# Side-chain substitutions in a nanobody designed against a plasmid stabilization system protein

A glutamate stands out from a helix of the target, a plasmid stabilization system protein from Pseudomonadota, placing a negative charge directly beside a patch of aliphatic side chains. This mixed surface is the site addressed by the 123-residue nanobody (VHH) examined here. All structures and binding outcomes that follow are computed predictions, not measurements.

Target sequence: MAIALTTQITEQTLNIIQSFKAERIPLSEAEDFVSNLLEKAIVDIEANPLQYPIDQTALLLGVRLHRWLDPTGKYICLFRYLPATDEVILDIFANTKQDWLSLLYLVQISRP

Starting nanobody sequence: DVQLVESGGGLVQPGGSLRLSCVASGFTFRFYFMGWVRQAPGKGLEWVSDIVLKGSTNYADSVKGRFAISRDNAKNTLYLQMNRLKPEDTAVYYCARHSGGRRLSTPGGFDIAGQGTQVTVSS

Folding the sequences together gives this model.
Amino acid sequence: MAIALTTQITEQTLNIIQSFKAERIPLSEAEDFVSNLLEKAIVDIEANPLQYPIDQTALLLGVRLHRWLDPTGKYICLFRYLPATDEVILDIFANTKQDWLSLLYLVQISRP
Amino acid sequence: DVQLVESGGGLVQPGGSLRLSCVASGFTFRFYFMGWVRQAPGKGLEWVSDIVLKGSTNYADSVKGRFAISRDNAKNTLYLQMNRLKPEDTAVYYCARHSGGRRLSTPGGFDIAGQGTQVTVSS
Repeated sequence: MAIALTTQITEQTLNIIQSFKAERIPLSEAEDFVSNLLEKAIVDIEANPLQYPIDQTALLLGVRLHRWLDPTGKYICLFRYLPATDEVILDIFANTKQDWLSLLYLVQISRP
Repeated sequence: DVQLVESGGGLVQPGGSLRLSCVASGFTFRFYFMGWVRQAPGKGLEWVSDIVLKGSTNYADSVKGRFAISRDNAKNTLYLQMNRLKPEDTAVYYCARHSGGRRLSTPGGFDIAGQGTQVTVSS
């Protein structure tokens, strides 16, 4: 079972989703929604990270990331699997309709 | 910087109760699984309990039914209510943050950053 890790970019993308939710529902409910989304992604991805396909849009932009889709089909997590350490880096979360391609640029320039 | 500040320990008689607190700062508390580990004199670290993001809890068999973990995300605070304390519960108790959401009951992946709080159960 892999170990999922987050970064400051991951957390900021979750905060963006939370902010959009908080425009329509109370802040506490928006925080709960984002916590549930993160927990579901962690549980699913850690169990078998390699079952998730490489995102073809990111690949065309030169970024090799797996794509997790939540059960509703409205949210994605793009992540890297590091087989040498059996770790997963959860790079970004996004609504499928938001422009997450600009977030991929931030992931590339922040890579070690 | 990650900071975890434990409090609430003390000397208590067998059968007594204590409530431990851990105030967290330097990270987004609500995004992390949290837990308690303890270290008895002359022993290694022992996992006690953990709590996931939405509050599901898990306990070591030795404390199940006596201890209750909880969290308050608005106050960045983790709690451990300890009831029916036994001499075997004597230890330094540490608050722990799980890296990336991995449960503390699974080997690896947790951070201890505080000095802990001493719990002593003695007549």

Residues are numbered sequentially along each chain, not by antibody convention. The glutamate is the target's Glu39, and the patch comprises Leu14, Val34, Leu38 and Ile42. Around them lie polar and acidic helical residues, including Glu11, Asn15, Gln18, Glu31, Ser35 and Glu46, while the target's N-terminus and first strand form another part of the site.

In the starting complex, the binder's Thr28 and Tyr32 hydrogen-bond to the target's Glu11, its Phe31 rests on the patch, and its Phe33, Val52 and Leu53 gather around the target's Glu39. Each mutant is compared with the reference, meaning the best design up to that point, which is initially the starting nanobody.

## F31R

The binder's Phe31 lies against Glu11, Leu14, Val34 and Leu38 of the target, and F31R exchanges its ring for a long, positively charged side chain. Relative to the reference, predicted binding deteriorates, and the mutation is dropped. The mutant has no reliable pose from which to read new contacts. A plausible inference is that any attraction to the target's Glu11 fails to repay the cost of placing a charge among leucine and valine side chains.

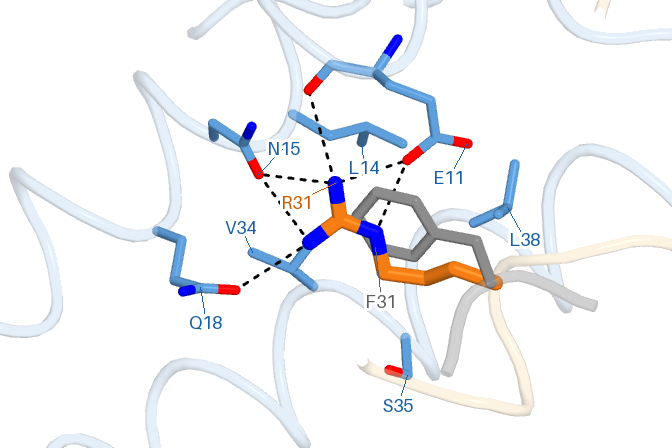
F31R, with the old side chain in gray, the new one in orange, and target residues including Glu11, Leu14, Val34 and Leu38 in blue. Each close-up shows one of several predicted models, with close polar atoms joined by dashes; the text counts only contacts that most of the models share.

## L53R and G101F

The binder's Leu53 packs against the target's Ser35, Leu38 and Glu39, and its backbone hydrogen-bonds to that glutamate. Its Gly101 only grazes the target's Ala4 and Ile42. The binder with L53R and G101F is predicted to underperform the reference, so neither mutation is kept. Its placement on the target is uncertain. Arginine may spoil the leucine's fit, or phenylalanine may crowd a position that had no side chain, but the two effects cannot be separated.

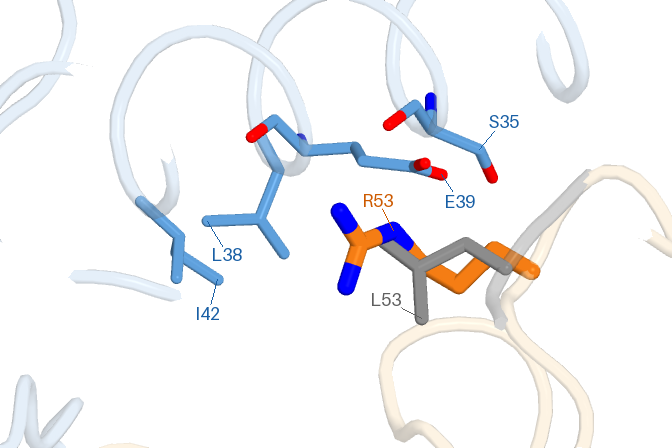
L53R, superimposed on the earlier design's pose, with the target's Ser35, Leu38, Glu39 and Ile42.

## K54N

Lys54 of the binder forms a salt bridge with the target's Asp32 and leans on its Asn36. Shortening it to a neutral amide through K54N seems binding-neutral in the prediction, and the reference stands. Asn54 gives up these contacts, while its backbone hydrogen-bonds to the target's Glu39. The exchange may be roughly even, since exposed salt bridges often contribute little once the cost of displacing water is paid.

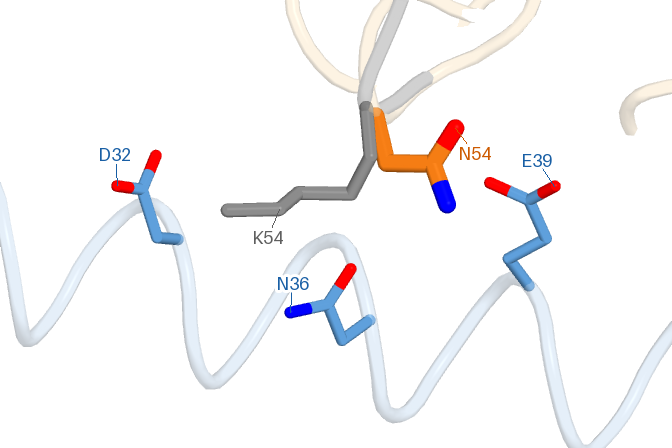
K54N beside the target's Asp32, Asn36 and Glu39.

## R30N and R102I

This mutant replaces the binder's Arg30, which hydrogen-bonds to the target's Asn15 and Gln18 and lies along its Glu31, and the binder's Arg102, which rests on the target's Ile3. According to the model, R30N with R102I probably lowers affinity, and both arginines are retained. No dependable pose emerges. Asparagine may be too short to reach the partners of Arg30, although the isoleucine, or the loss of positive charge near an acidic surface, could also be responsible.

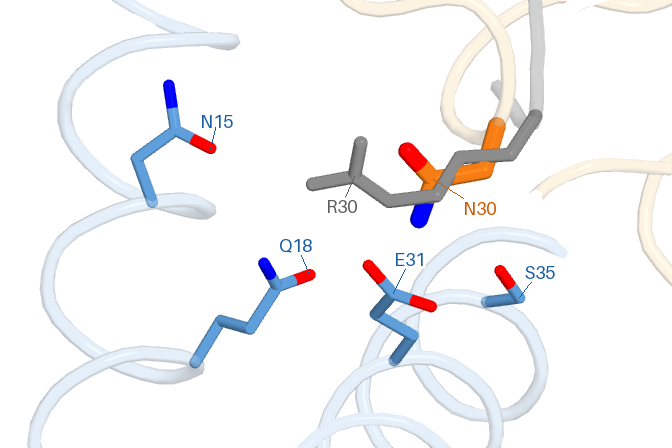
R30N with the target's Asn15, Gln18, Glu31 and Ser35.

## K54S

The binder's Lys54, still in contact with the target's Asp32 and Asn36, is here changed to serine. Given K54S, the nanobody is expected to bind the target better, and this mutant becomes the reference. Ser54 hydrogen-bonds to the target's Glu39 through both its backbone and its hydroxyl, and elsewhere the backbone of the binder's Gly101 gains a hydrogen bond to the target's Glu46. Asparagine at position 54 makes only the backbone bond, which suggests that the advantage comes from a short donor well placed to meet the carboxylate.

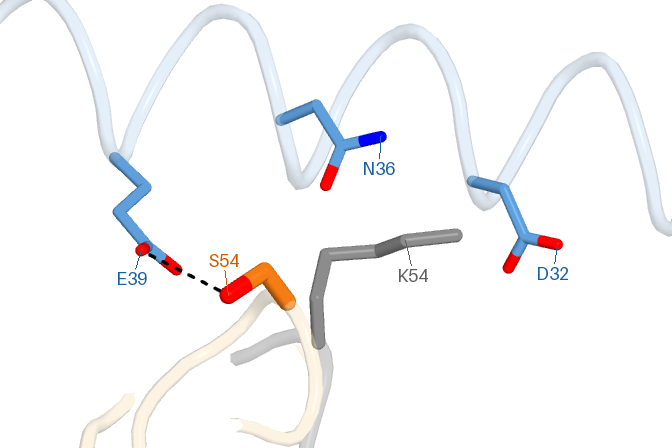
K54S with the target's Asp32, Asn36 and Glu39.

## L53D

With Ser54 in place, L53D puts a carboxylate where the binder's leucine covers Ser35, Leu38 and Glu39 of the target. Predicted binding deteriorates sharply relative to the reference, and leucine stays. The mutant cannot be positioned with confidence. Aspartate probably incurs a double penalty, removing nonpolar surface from the target's Leu38 while bringing a like charge close to its Glu39.

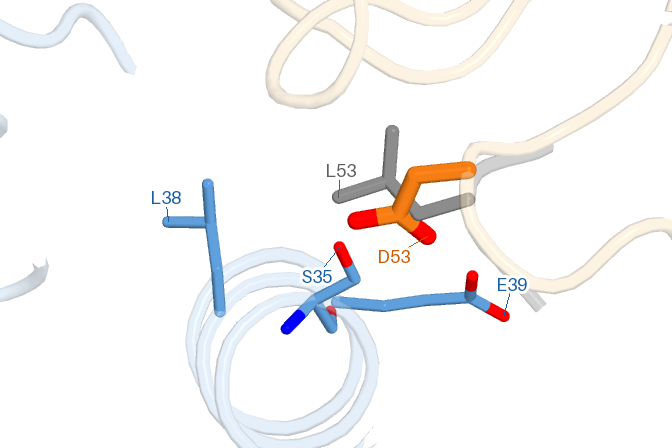
L53D, overlaid on the earlier design's pose, with the target's Ser35, Leu38 and Glu39.

## R30Y

In the reference, the binder's Arg30 hydrogen-bonds to the target's Asn15 and Gln18. The binder with R30Y falls far short of the reference in predicted binding and is set aside. Its bound arrangement is unresolved, but a rigid phenol ring seems unlikely to reproduce the reach of a flexible arginine or the hydrogen bonding of its guanidinium group, and its bulk may be hard to accommodate.

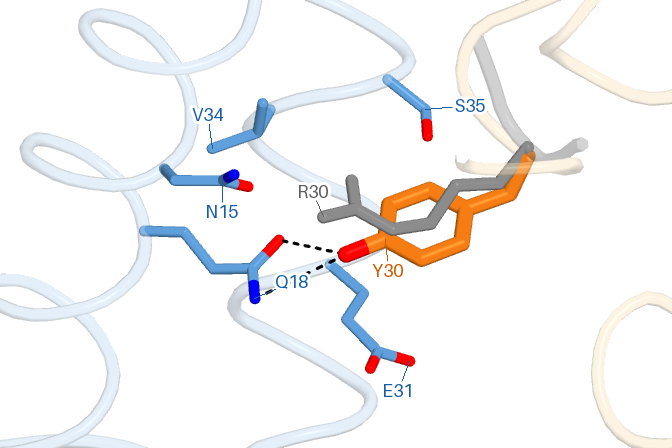
R30Y among the target's Asn15, Gln18, Glu31, Val34 and Ser35.

## L53G

L53G removes the binder side chain that lies across the target's Ser35, Leu38 and Glu39. The mutation seems to hurt modelled binding severely and is not adopted. No trustworthy pose is obtained. Glycine adds no charge and could in principle keep the backbone hydrogen bond to the target's Glu39, so the result points to the leucine's packing as important in itself. Greater flexibility of the loop may add to the loss.

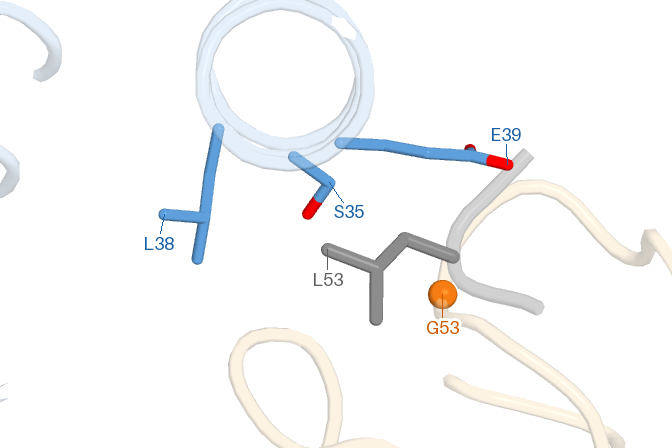
L53G opposite the target's Ser35, Leu38 and Glu39.

## F33W

The binder's Phe33 makes only light contact with the target's Glu39 in the reference, and F33W enlarges its ring. By the model's estimate, this probably lowers affinity, so phenylalanine remains. Trp33 holds no consistent contact with the target. The larger indole may fit poorly in the available space and so fail to turn its extra surface into packing.

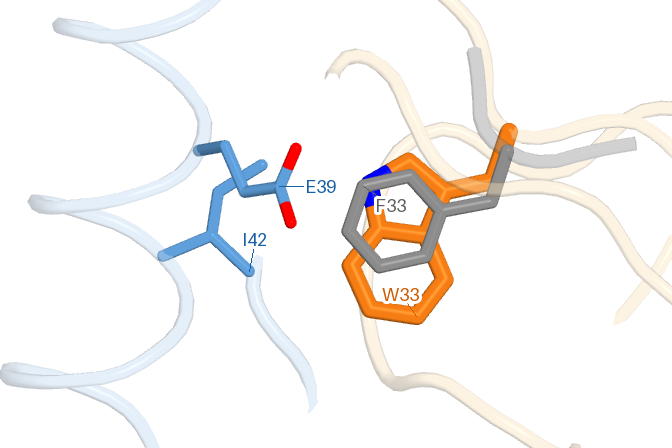
F33W with the target's Glu39 and Ile42.

## R102S and R103K

In the reference, the binder's Arg102 just brushes the target's Glu46, and the neighbouring Arg103 has no stable partner on the target. If given R102S and R103K, the nanobody is predicted to bind about as before, and the reference is unchanged. Ser102 hydrogen-bonds to the target's Glu46 through its backbone, while Lys103 remains unengaged. Neither arginine side chain appears essential in this background.

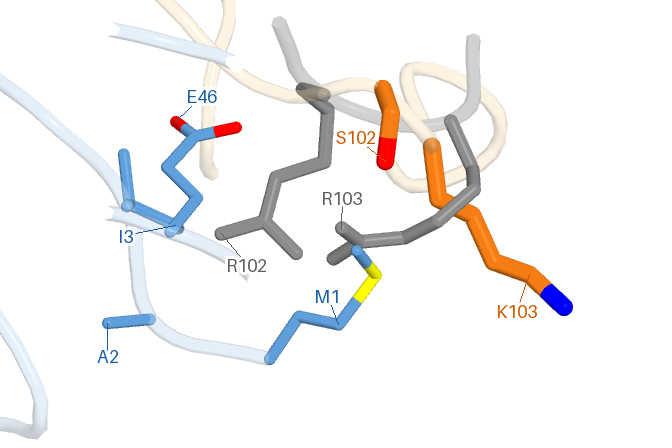
R102S and R103K with the target's Met1, Ala2, Ile3 and Glu46.

## R103Y

R103Y alone substitutes an aromatic ring for the binder's Arg103, which has no lasting contact with the target. Computed binding persists essentially unchanged, and the mutation is not carried forward. Tyr103 likewise finds no steady partner. The similar behaviour of arginine, lysine and tyrosine suggests that this position lies outside the working interface.

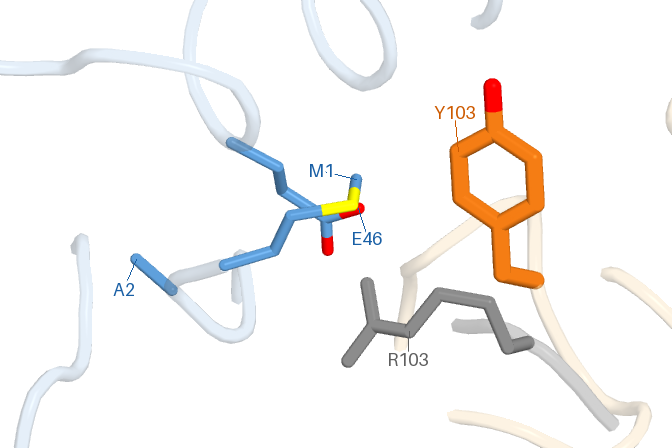
R103Y with the target's Met1, Ala2 and Glu46.

## R30S

R30S places a small hydroxyl side chain where the binder's Arg30 reaches the target's Asn15 and Gln18. This mutant underperforms the reference in predicted binding, and arginine is kept. Ser30 loses those hydrogen bonds and only skims the target's Ser35. The binder's Tyr32 gains a hydrogen bond to the target's Thr6 and packing against its Glu11, apparently without making up the difference. The penalty is milder than with tyrosine, perhaps because serine forfeits the arginine's contacts without adding awkward bulk.

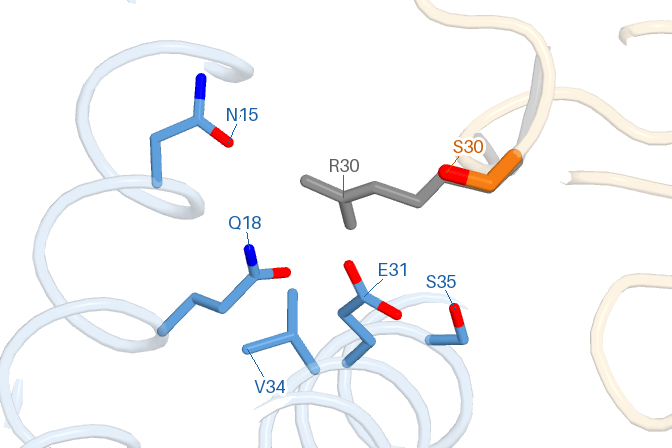
R30S with the target's Asn15, Gln18, Glu31, Val34 and Ser35.

## S99D

The binder's Ser99 sits at the margin of contact with the target's strand residues Ile3, Ala4 and Leu5. Introducing a charge through S99D appears to leave predicted binding much as it was, so serine stays. Asp99 touches the same residues just as lightly. The side chain is probably too loosely engaged for this change of chemistry to matter.

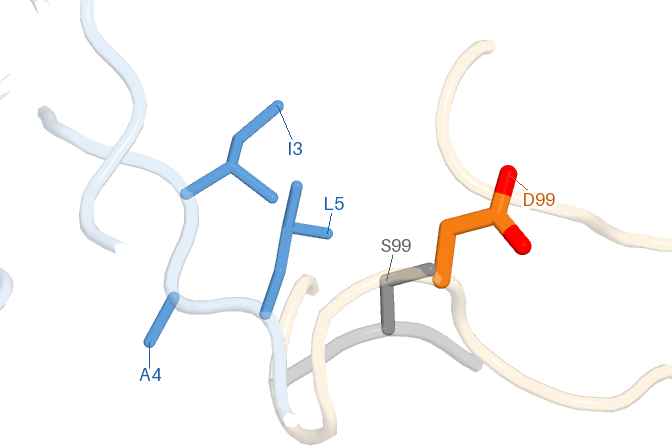
S99D alongside the target's Ile3, Ala4 and Leu5.

## S54D

S54D makes the same substitution at the binder's Ser54, whose backbone and hydroxyl hydrogen-bond to the target's Glu39. The model indicates that it probably lowers affinity greatly, and the reference holds. The resulting complex is too uncertain to inspect. Aspartate would replace a donor with a negative charge facing the glutamate, and this likely repulsion would explain why lysine, asparagine and serine all fare better here.

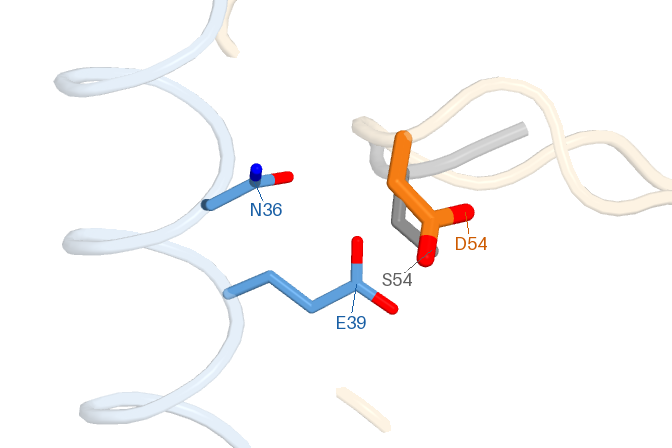
S54D with the target's Asn36 and Glu39.

## R30Y and L53G

This mutant alters both the binder's Arg30, partner of the target's Asn15 and Gln18, and its Leu53, which covers the target's Ser35, Leu38 and Glu39. Given R30Y and L53G together, the nanobody is expected to bind far worse, and the pair is discarded. No convincing pose is found. Each mutation is strongly unfavorable alone, and there is no sign that either compensates for the other.

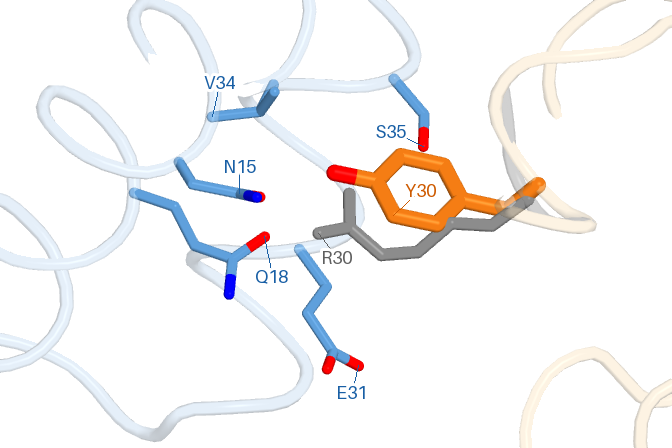
R30Y, placed on the earlier design's pose, with the target's Asn15, Gln18, Glu31, Val34 and Ser35.

## V52Y and S105G

The binder's Val52 rests against the target's Glu39, whereas its Ser105 has no regular contact with the target. With V52Y and S105G, predicted binding improves greatly relative to the reference, and both mutations are kept. Tyr52 still packs against the glutamate, and Gly105 remains without a steady partner. Elsewhere, the backbone of the binder's Arg30 gains a hydrogen bond to the target's Ser35, and the binder's Arg102 now lies against the target's Met1 and hydrogen-bonds to its backbone.

Tyrosine may cover the glutamate's aliphatic stem more fully than valine, and glycine may let its loop settle toward the target's N-terminus. Neither mutation is examined alone, so the gain can be assigned only to the pair.

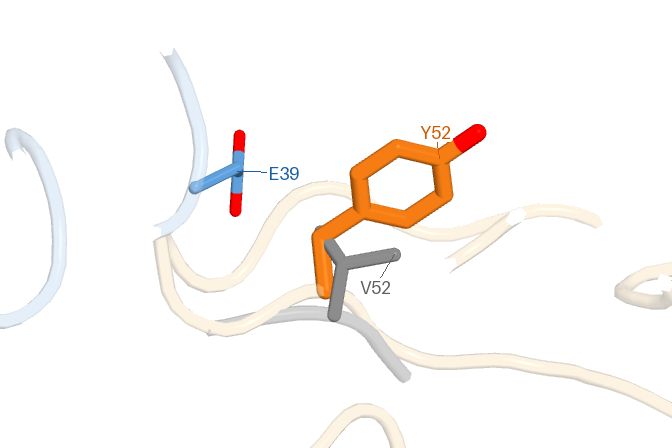
V52Y beside the target's Glu39.

## The design with V52Y, K54S and S105G

The best design of the series carries V52Y, K54S and S105G. It is predicted to bind far better than the starting nanobody, and its interface is modelled with confidence.

Final nanobody sequence: DVQLVESGGGLVQPGGSLRLSCVASGFTFRFYFMGWVRQAPGKGLEWVSDIYLSGSTNYADSVKGRFAISRDNAKNTLYLQMNRLKPEDTAVYYCARHSGGRRLGTPGGFDIAGQGTQVTVSS

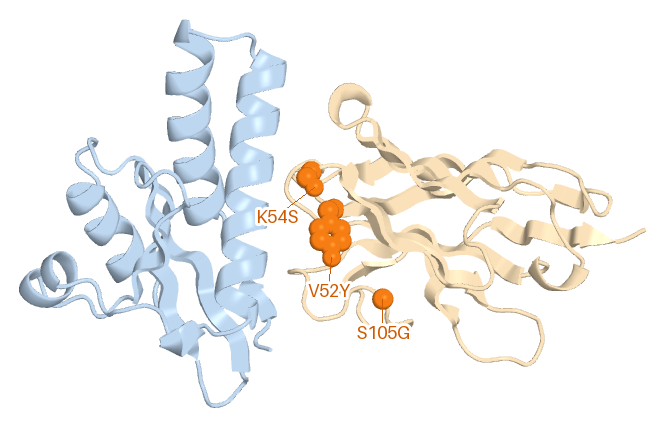
The whole final complex, with the target in pale blue, the binder in pale orange, and the side chains that differ from the start as orange spheres.

The predictions favor a binder that surrounds the target's Glu39 with packing surface and neutral hydrogen-bond donors. In the final design, the binder's Phe33, Tyr52 and Leu53 supply the packing, while Ser54 and the backbone of Leu53 supply the hydrogen bonds. Tyrosine at 52 is supported only in combination with glycine at 105. Nearby, the favored arrangement has a hydrophobic ring at binder position 31, against the target's Leu14, Val34 and Leu38, and a long, flexible donor, arginine, at position 30 to reach the target's Asn15 and Gln18.

Other contacts extend the interface, though their individual worth is less clear. The binder's Thr28 hydrogen-bonds to the target's Glu11, and the backbone of binder residues 100 to 102 engages the target's Ala4 and Glu46. The binder's Arg102 also lies along the target's N-terminus and forms a salt bridge with its Asp86, although serine is tolerated there in an earlier background. Binder positions 99 and 103 accept the substitutions tried.

The predictions weigh most heavily against an acidic side chain at binder position 53 or 54, removal of the side chain at 53, and tyrosine at 30. They also disfavor shortening Arg30, replacing Phe31 with arginine, and enlarging Phe33 to tryptophan.